# Side-chain substitutions in a minibinder against structural protein P5

The surface that the binder covered on bacterial structural protein P5 combined a tryptophan-bearing loop near the amino terminus, a group of arginines, an acidic loop, and helices presenting histidines and glutamates. All structures and binding outcomes described here were computed, and none was measured.

Target sequence: MTTWEPRGVRNNNPGNIEYNGTQWKGLDSPPSDGRFARFVEPVYGIRALARVIDTYYRKHGINTVRGVINRWAPSTENDTGSYIEHVAEEVGASPDAPLNLTKPAVRVPLIAAIIEHENGQQPYATALIKRGVKMA

Starting binder sequence: SEARAKRRKRLSNEEDKQAKKKRFLYFKLLYKERRLKRAGDTKGAAEAQAQREEAYAQRREILKEFAELLAQ

The two are predicted to dock like this:
């Protein structure tokens, strides 16, 4: 086991979702590392990330890369411009182009790009990301 | 123990702060490099690439350093 993996990878929480008491499926014991949720397996952390992004779409109508990343990684704590550029390129769309976020062909690259940006690496096979997205 | 948990939390938060700075720098340089390549500025792109690779290596070193501290 690599002891110098990024925090999100160590936690099986590649979205670095903060723990606030929400009873996510697949939470570990303890359910947090003092700030971020801990999951028993990465598929659950990927599911949680996908659920948050899905909520943006369903509750707020957010369906562009710019809209998603502005909500996910506000500029107060992030280089949001570079983040938007990274995700838009991986999705293959303009940052402002409306996306059909119900399509796996759109959702999977979006989630994969967020994972890569959040962790500085992509340690997960596409099949694992697809499974987590499907479980959401 | 409570003292051990407090130390781990402090170290993990500091790790996140330092590693995040290098991660942001990495992606900023990556897209600078790509922009320069598209513009035909091969010397500028090579310089950005070298800086990007350095940021990546620095981040890996930060992660290693904190993993060693957290193992104590």
């Amino acid at each position: 086991m690599t002891t110098w993996e990024p925090r999100g990878v160590r936690n099986n929480n590649p979205g670095n979702i903060e723990y606030n008491g929400t009873q996510w499926k697949g939470l570990d014991s303890p359910p947090s590392d003092g700030r971020f949720a801990r999951f028993v397996e990465p598929v659950y952390g990927i599911r949680a990330l996908a659920r948050v992004i899905d909520t943006y779409y369903r509750k707020h109508g957010i369906n562009t890369v710019r809209g998603v990343i502005n909500r996910w990684a506000p500029s107060t704590e992030n280089d949001t411009g570079s983040y938007i550029e990274h995700v838009a390129e991986e999705v293959g769309a303009s940052p402002d182009a409306p996306l059909n976020l119900t399509k796996p062909a759109v959702r999977v690259p979006l989630i994969a790009a967020i994972i890569e940006h959040e962790n500085g690496q992509q340690p997960y096979a596409t099949a694992l990301i697809k499974r987590g997205v499907k479980m959401a | 123990s409570e003292a051990r948990a407090k130390r781990r939390k402090r170290l993990s938060n500091e790790e996140d702060k330092q590693a995040k700075k290098k991660r942001f720098l990495y992606f900023k340089l990556l897209y600078k490099e790509r922009r320069l390549k598209r513009a035909g500025d091969t010397k500028g792109a090579a310089e950005a690439q070298a800086q990007r690779e350095e940021a990546y290596a620095q981040r890996r070193e930060i992660l290693k350093e904190f993993a060693e501290l957290l193992a104590q």

The 72-residue binder met this surface with two helices. Helix 1 ran from the target's Arg7 and Arg10, past its Glu77–Asp79 loop and His117, to its His86 and Glu89. Helix 2 lay against target Trp4 and Pro6. Each round made one substitution in the parent, meaning the best design so far.

Round 1. For the Arg23Tyr variant, predicted binding was far worse than for the parent. In helix 1, Arg23 had hydrogen-bonded to the backbone of target His117 and Glu118 and rested against Glu118 and Gly120. Tyrosine gave no reliable pose, perhaps because a rigid ring cannot reproduce arginine's reach and multiple hydrogen-bond donors.

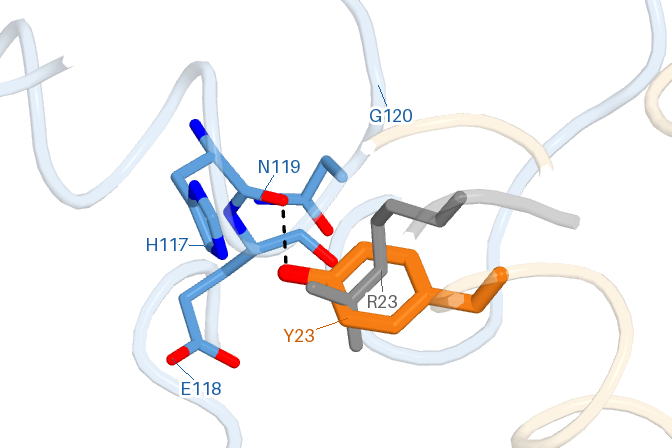
Arg23Tyr, with the old side chain in gray, the new one in orange, and target His117, Glu118, Asn119 and Gly120 in blue. In every panel, a dashed line is a polar contact in that particular model; the discussion ignores those that don't recur across predictions.

Round 2. The Glu15Asp variant was set against the parent, and its modelled binding was far inferior. Glu15, in helix 1, had formed a salt bridge with target Arg10. The variant could not be placed with confidence, but since aspartate keeps the charge and is one carbon shorter, reach probably mattered.

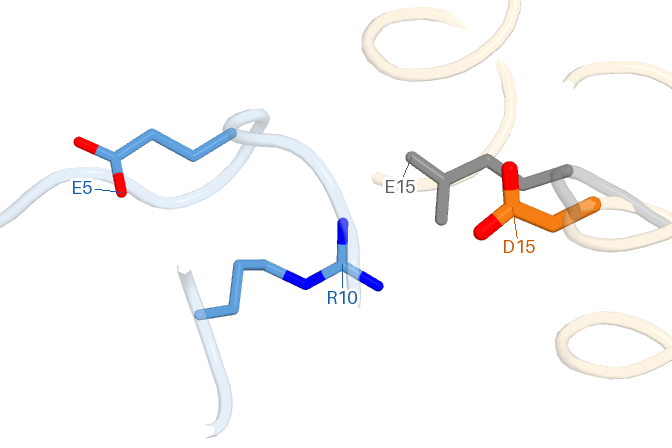
Glu15Asp beside target Glu5 and Arg10.

Round 3. With Glu15Tyr introduced, predicted affinity fell. Tyrosine removed the charge that had paired with target Arg10, and the pose was uncertain. Together with the aspartate result, this suggested that the position needed both glutamate's charge and its length.

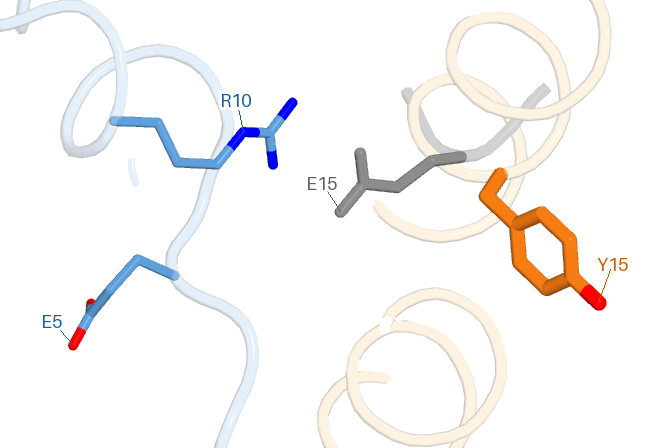
Glu15Tyr beside target Glu5 and Arg10.

Round 4. Under Phe24Gln, computed affinity went down. The helix 1 phenylalanine had lain against target Glu77, Asn78 and Asp79, whereas glutamine yielded no dependable structure. Even a polar loop offers backbone and carbon atoms for packing, which a flexible amide may have covered less well.

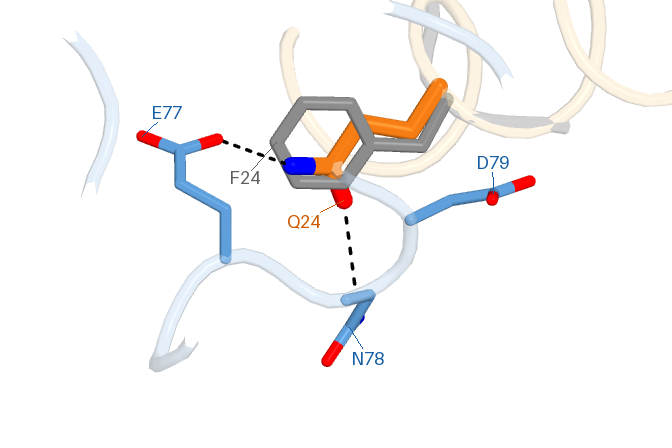
Phe24Gln with target Glu77, Asn78 and Asp79.

Round 5. Following Arg60Phe, the complex showed impaired predicted binding. Arg60, in helix 2, had leaned on target Trp4 and hydrogen-bonded to Gln121. A phenylalanine side chain cannot make that bond, a plausible cost, although the variant's own contacts remained unresolved.

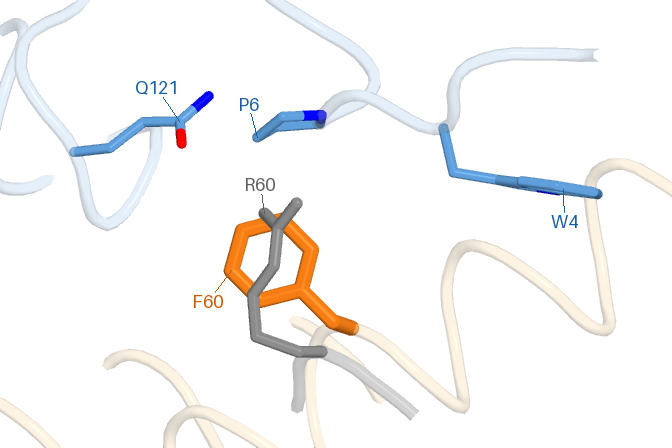
Arg60Phe with target Trp4, Pro6 and Gln121.

Round 6. For the Phe24Tyr variant, the interface was predicted to bind worse. Only a hydroxyl was added to the ring that had covered target Glu77, Asn78 and Asp79. With no trustworthy pose for the variant, contacts could not explain the loss.

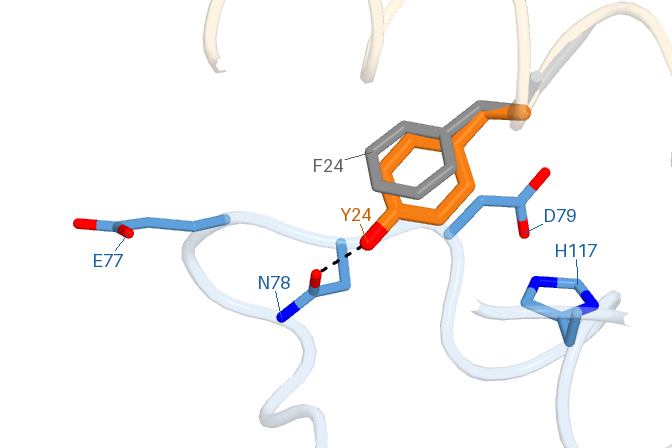
Phe24Tyr with target Glu77, Asn78, Asp79 and His117.

Round 7. Set against the parent, the Arg23Pro variant was far inferior in computed binding. Proline could not supply arginine's hydrogen bonds to the backbone of target His117 and Glu118, and it probably disturbed helix 1 as well. No convincing pose emerged, and the starting design remained the parent.

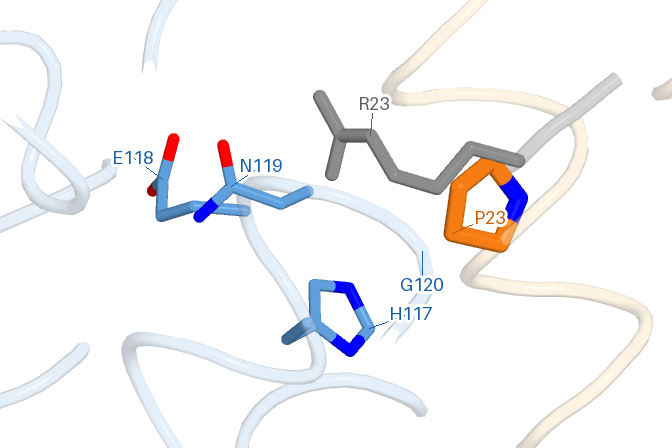
Arg23Pro near target His117 through Gly120.

Round 8. With Leu70Arg introduced, predicted affinity rose sharply, and the variant became the parent. Near the end of helix 2, leucine had only grazed target Arg10. Arginine put a like charge close to it, which did not explain the gain. Elsewhere, binder Lys9 gained a hydrogen bond to the backbone of target Gly34, binder Asp16 gained a salt bridge with target Arg7, and binder Ser12 exchanged its backbone hydrogen bond to target Arg7 for a bond to Arg10. The benefit may therefore have been indirect.

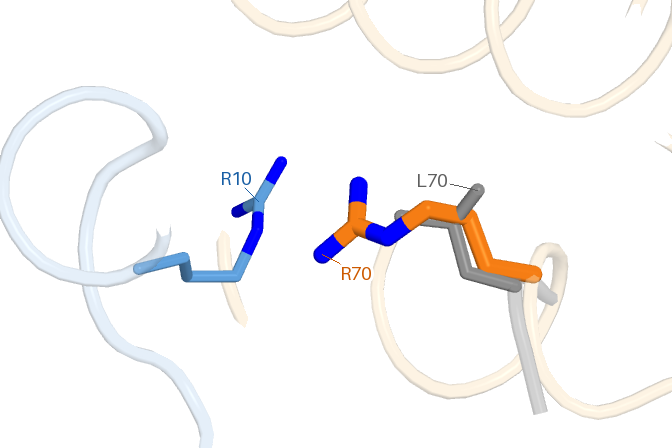
Leu70Arg beside target Arg10.

Round 9. Under Arg23Met, modelled affinity went down. Methionine nestled against target Glu118, Asn119 and Gly120 but made neither of arginine's bonds to the target backbone, and binder Arg60 lost its hydrogen bond to target Gln121. Packing alone apparently could not replace these polar contacts.

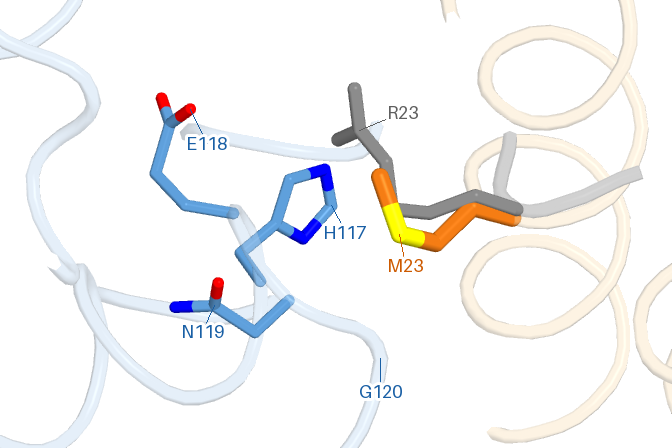
Arg23Met near target His117 through Gly120.

Round 10. Following Phe27His, predicted binding was severely impaired. In helix 1, Phe27 had spanned target His86, Glu116 and His117. Histidine touched only His117, to which it hydrogen-bonded, and binder Tyr31 lost contact with target Glu89. The new bond seemed a poor exchange for broad nonpolar coverage.

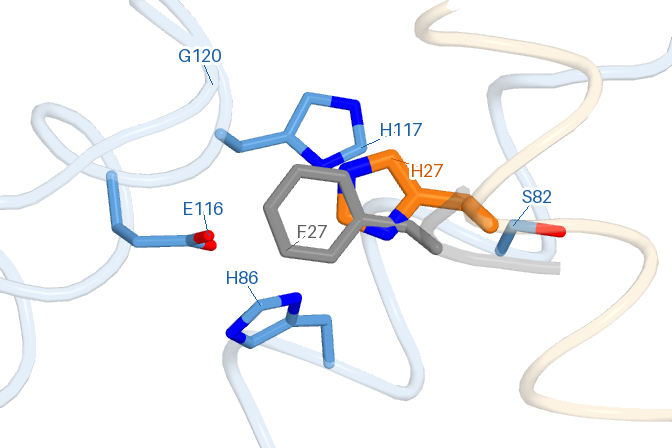
Phe27His among target Ser82, His86, Glu116, His117 and Gly120.

Round 11. For the Arg23Phe variant, computed binding was far worse. Phenylalanine offered no side-chain donors for the backbone of target His117 and Glu118, and the binder found no credible placement. As with tyrosine, a bulky ring appeared to fit here less well than flexible methionine.

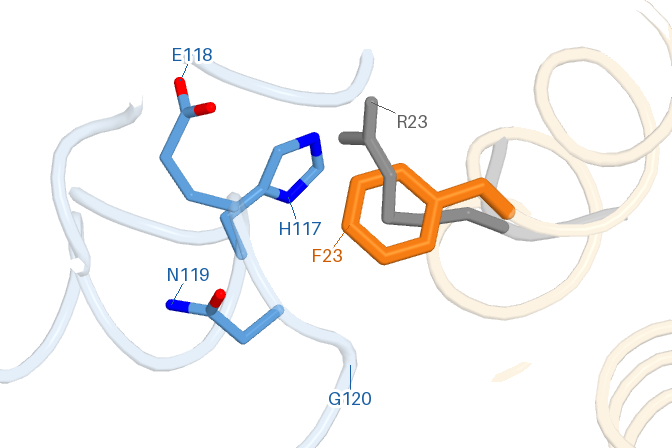
Arg23Phe near target His117 through Gly120.

Round 12. The Arg60Gln variant was compared with the parent, and its predicted binding was superior, so it was carried forward. In place of arginine's hydrogen bond to target Gln121, glutamine bonded to the backbone of target Trp4 and lay against that residue. Binder Phe27 also reached target Gly120. Given the phenylalanine result, position 60 seemed to reward packing combined with hydrogen bonding.

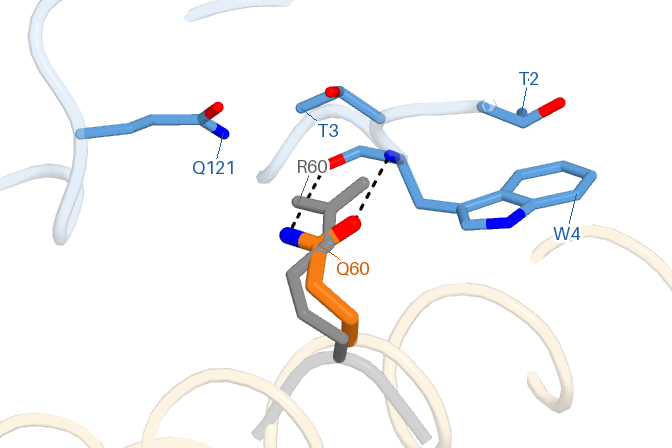
Arg60Gln with target Thr2, Thr3, Trp4 and Gln121.

Round 13. With Lys9Met introduced, expected affinity held about steady, and the parent was kept. Early in helix 1, methionine preserved lysine's packing against target Gly34 but lost the hydrogen bond to its backbone. That bond was either dispensable or perhaps offset by a new one from binder Tyr31 to the backbone of target His86.

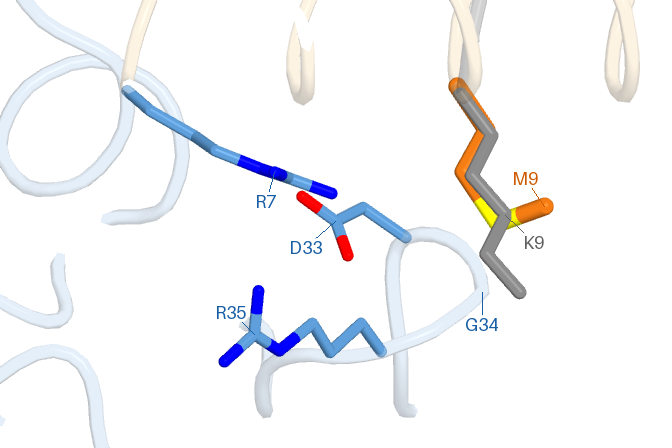
Lys9Met with target Arg7, Asp33, Gly34 and Arg35.

Round 14. Under Arg23Thr, predicted affinity went down. Threonine touched only target Gly120, giving up arginine's contact with Glu118 and its bond to the His117 backbone. Binder Phe27 and Gln60 also lost packing against target Gly120 and Trp4, respectively. Gains elsewhere, including a hydrogen bond from binder Lys20 to target Asn78, apparently did not compensate.

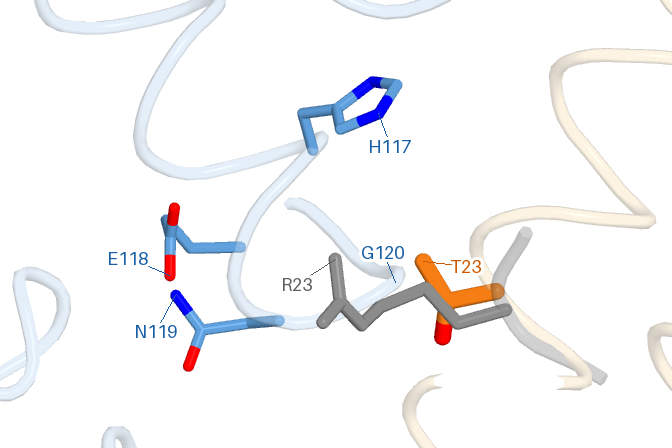
Arg23Thr near target His117 through Gly120.

Round 15. Following Tyr31Met, the complex showed greatly improved modelled binding, and this variant became the parent. The helix 1 tyrosine had rested on target Glu85, His86 and Glu89, while methionine kept only Glu85 and His86. The contacts alone did not explain the gain, though a slimmer, flexible side chain may have fitted the target helix more comfortably.

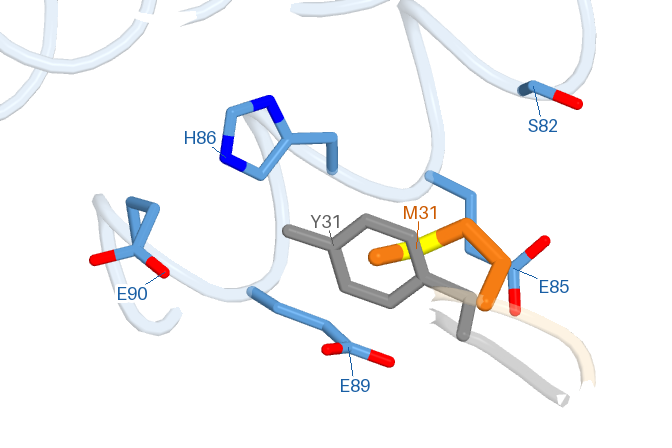
Tyr31Met with target Ser82, Glu85, His86, Glu89 and Glu90.

Round 16. For the Asp16Pro variant, the interface was predicted to bind far worse. Aspartate had formed a salt bridge with target Arg7, whereas proline made no lasting contact and probably distorted helix 1. The pose shifted: binder Asn13 and Glu14 engaged target Arg10 and Arg7, respectively, while binder Lys9 left target Gly34 and binder Ser12 no longer rested on Arg7.

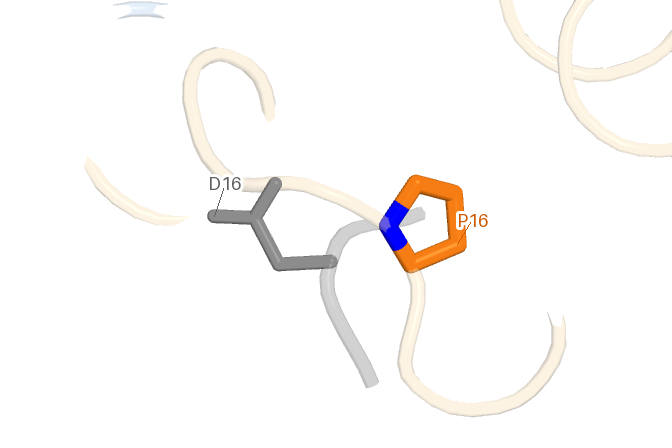
Asp16Pro, with the old binder laid onto the new pose.

Round 17. Set against the parent, the Phe24Val variant was indistinguishable in computed binding and was not adopted. Of target Glu77, Asn78 and Asp79, valine reached only the last. Binder Met31 gained contact with target Ser82, and binder Arg38 formed a salt bridge with target Glu85, possibly balancing the loss.

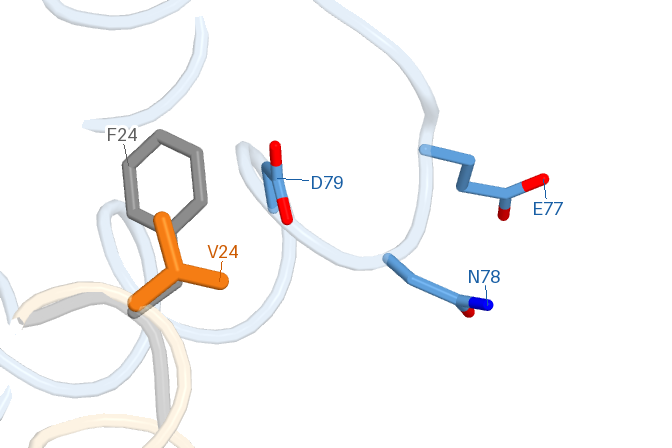
Phe24Val with target Glu77, Asn78 and Asp79.

Round 18. With Phe24Tyr introduced into the current parent, predicted affinity held about steady, and phenylalanine was retained. Tyrosine still lay against target Asn78 but traded packing on Glu77 and Asp79 for hydrogen bonds to Asn78 and the Glu77 backbone. Binder Met31 again reached target Ser82. The same substitution had been unfavorable in round 6, so its effect appeared to depend on the rest of the binder.

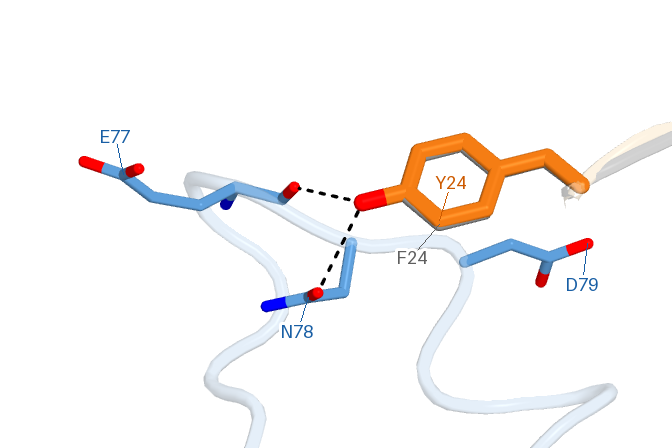
Phe24Tyr with target Glu77, Asn78 and Asp79.

The best design carried Leu70Arg, Arg60Gln and Tyr31Met, and its predicted binding was far better than that of the starting design.

Final binder sequence: SEARAKRRKRLSNEEDKQAKKKRFLYFKLLMKERRLKRAGDTKGAAEAQAQREEAYAQRQEILKEFAELRAQ

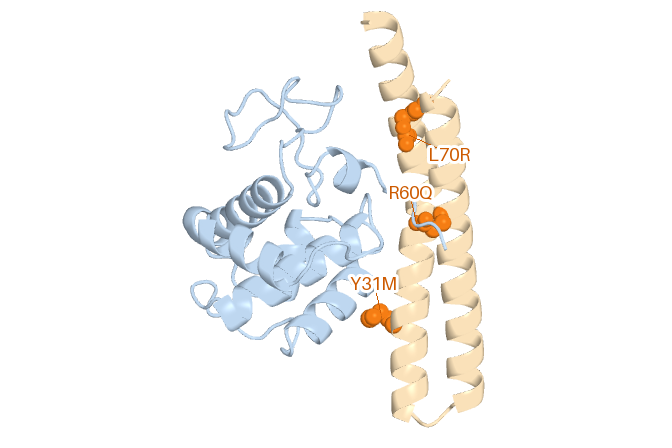
The whole final complex, with the target in pale blue, the binder in pale orange, and the side chains that differ from the start as orange spheres.

Against this target, the predictions favored a first helix with glutamate at 15 to reach target Arg10, arginine at 23 to bond to the backbone of target His117 and Glu118, and phenylalanine at 27 to span target His86 and His117. They preferred methionine to tyrosine at 31, against target Glu85 and His86, and aspartate to proline at 16, opposite target Arg7. On helix 2 they favored glutamine at 60, packing and hydrogen bonding at target Trp4, and arginine at 70, for reasons that remained unclear. Binder position 9 tolerated methionine, and position 24 tolerated valine or tyrosine in the final design, although glutamine and tyrosine there had set back the starting one. Above all, the predictions argued against proline within helix 1, aromatic rings at 23, a shorter acid at 15 and histidine at 27.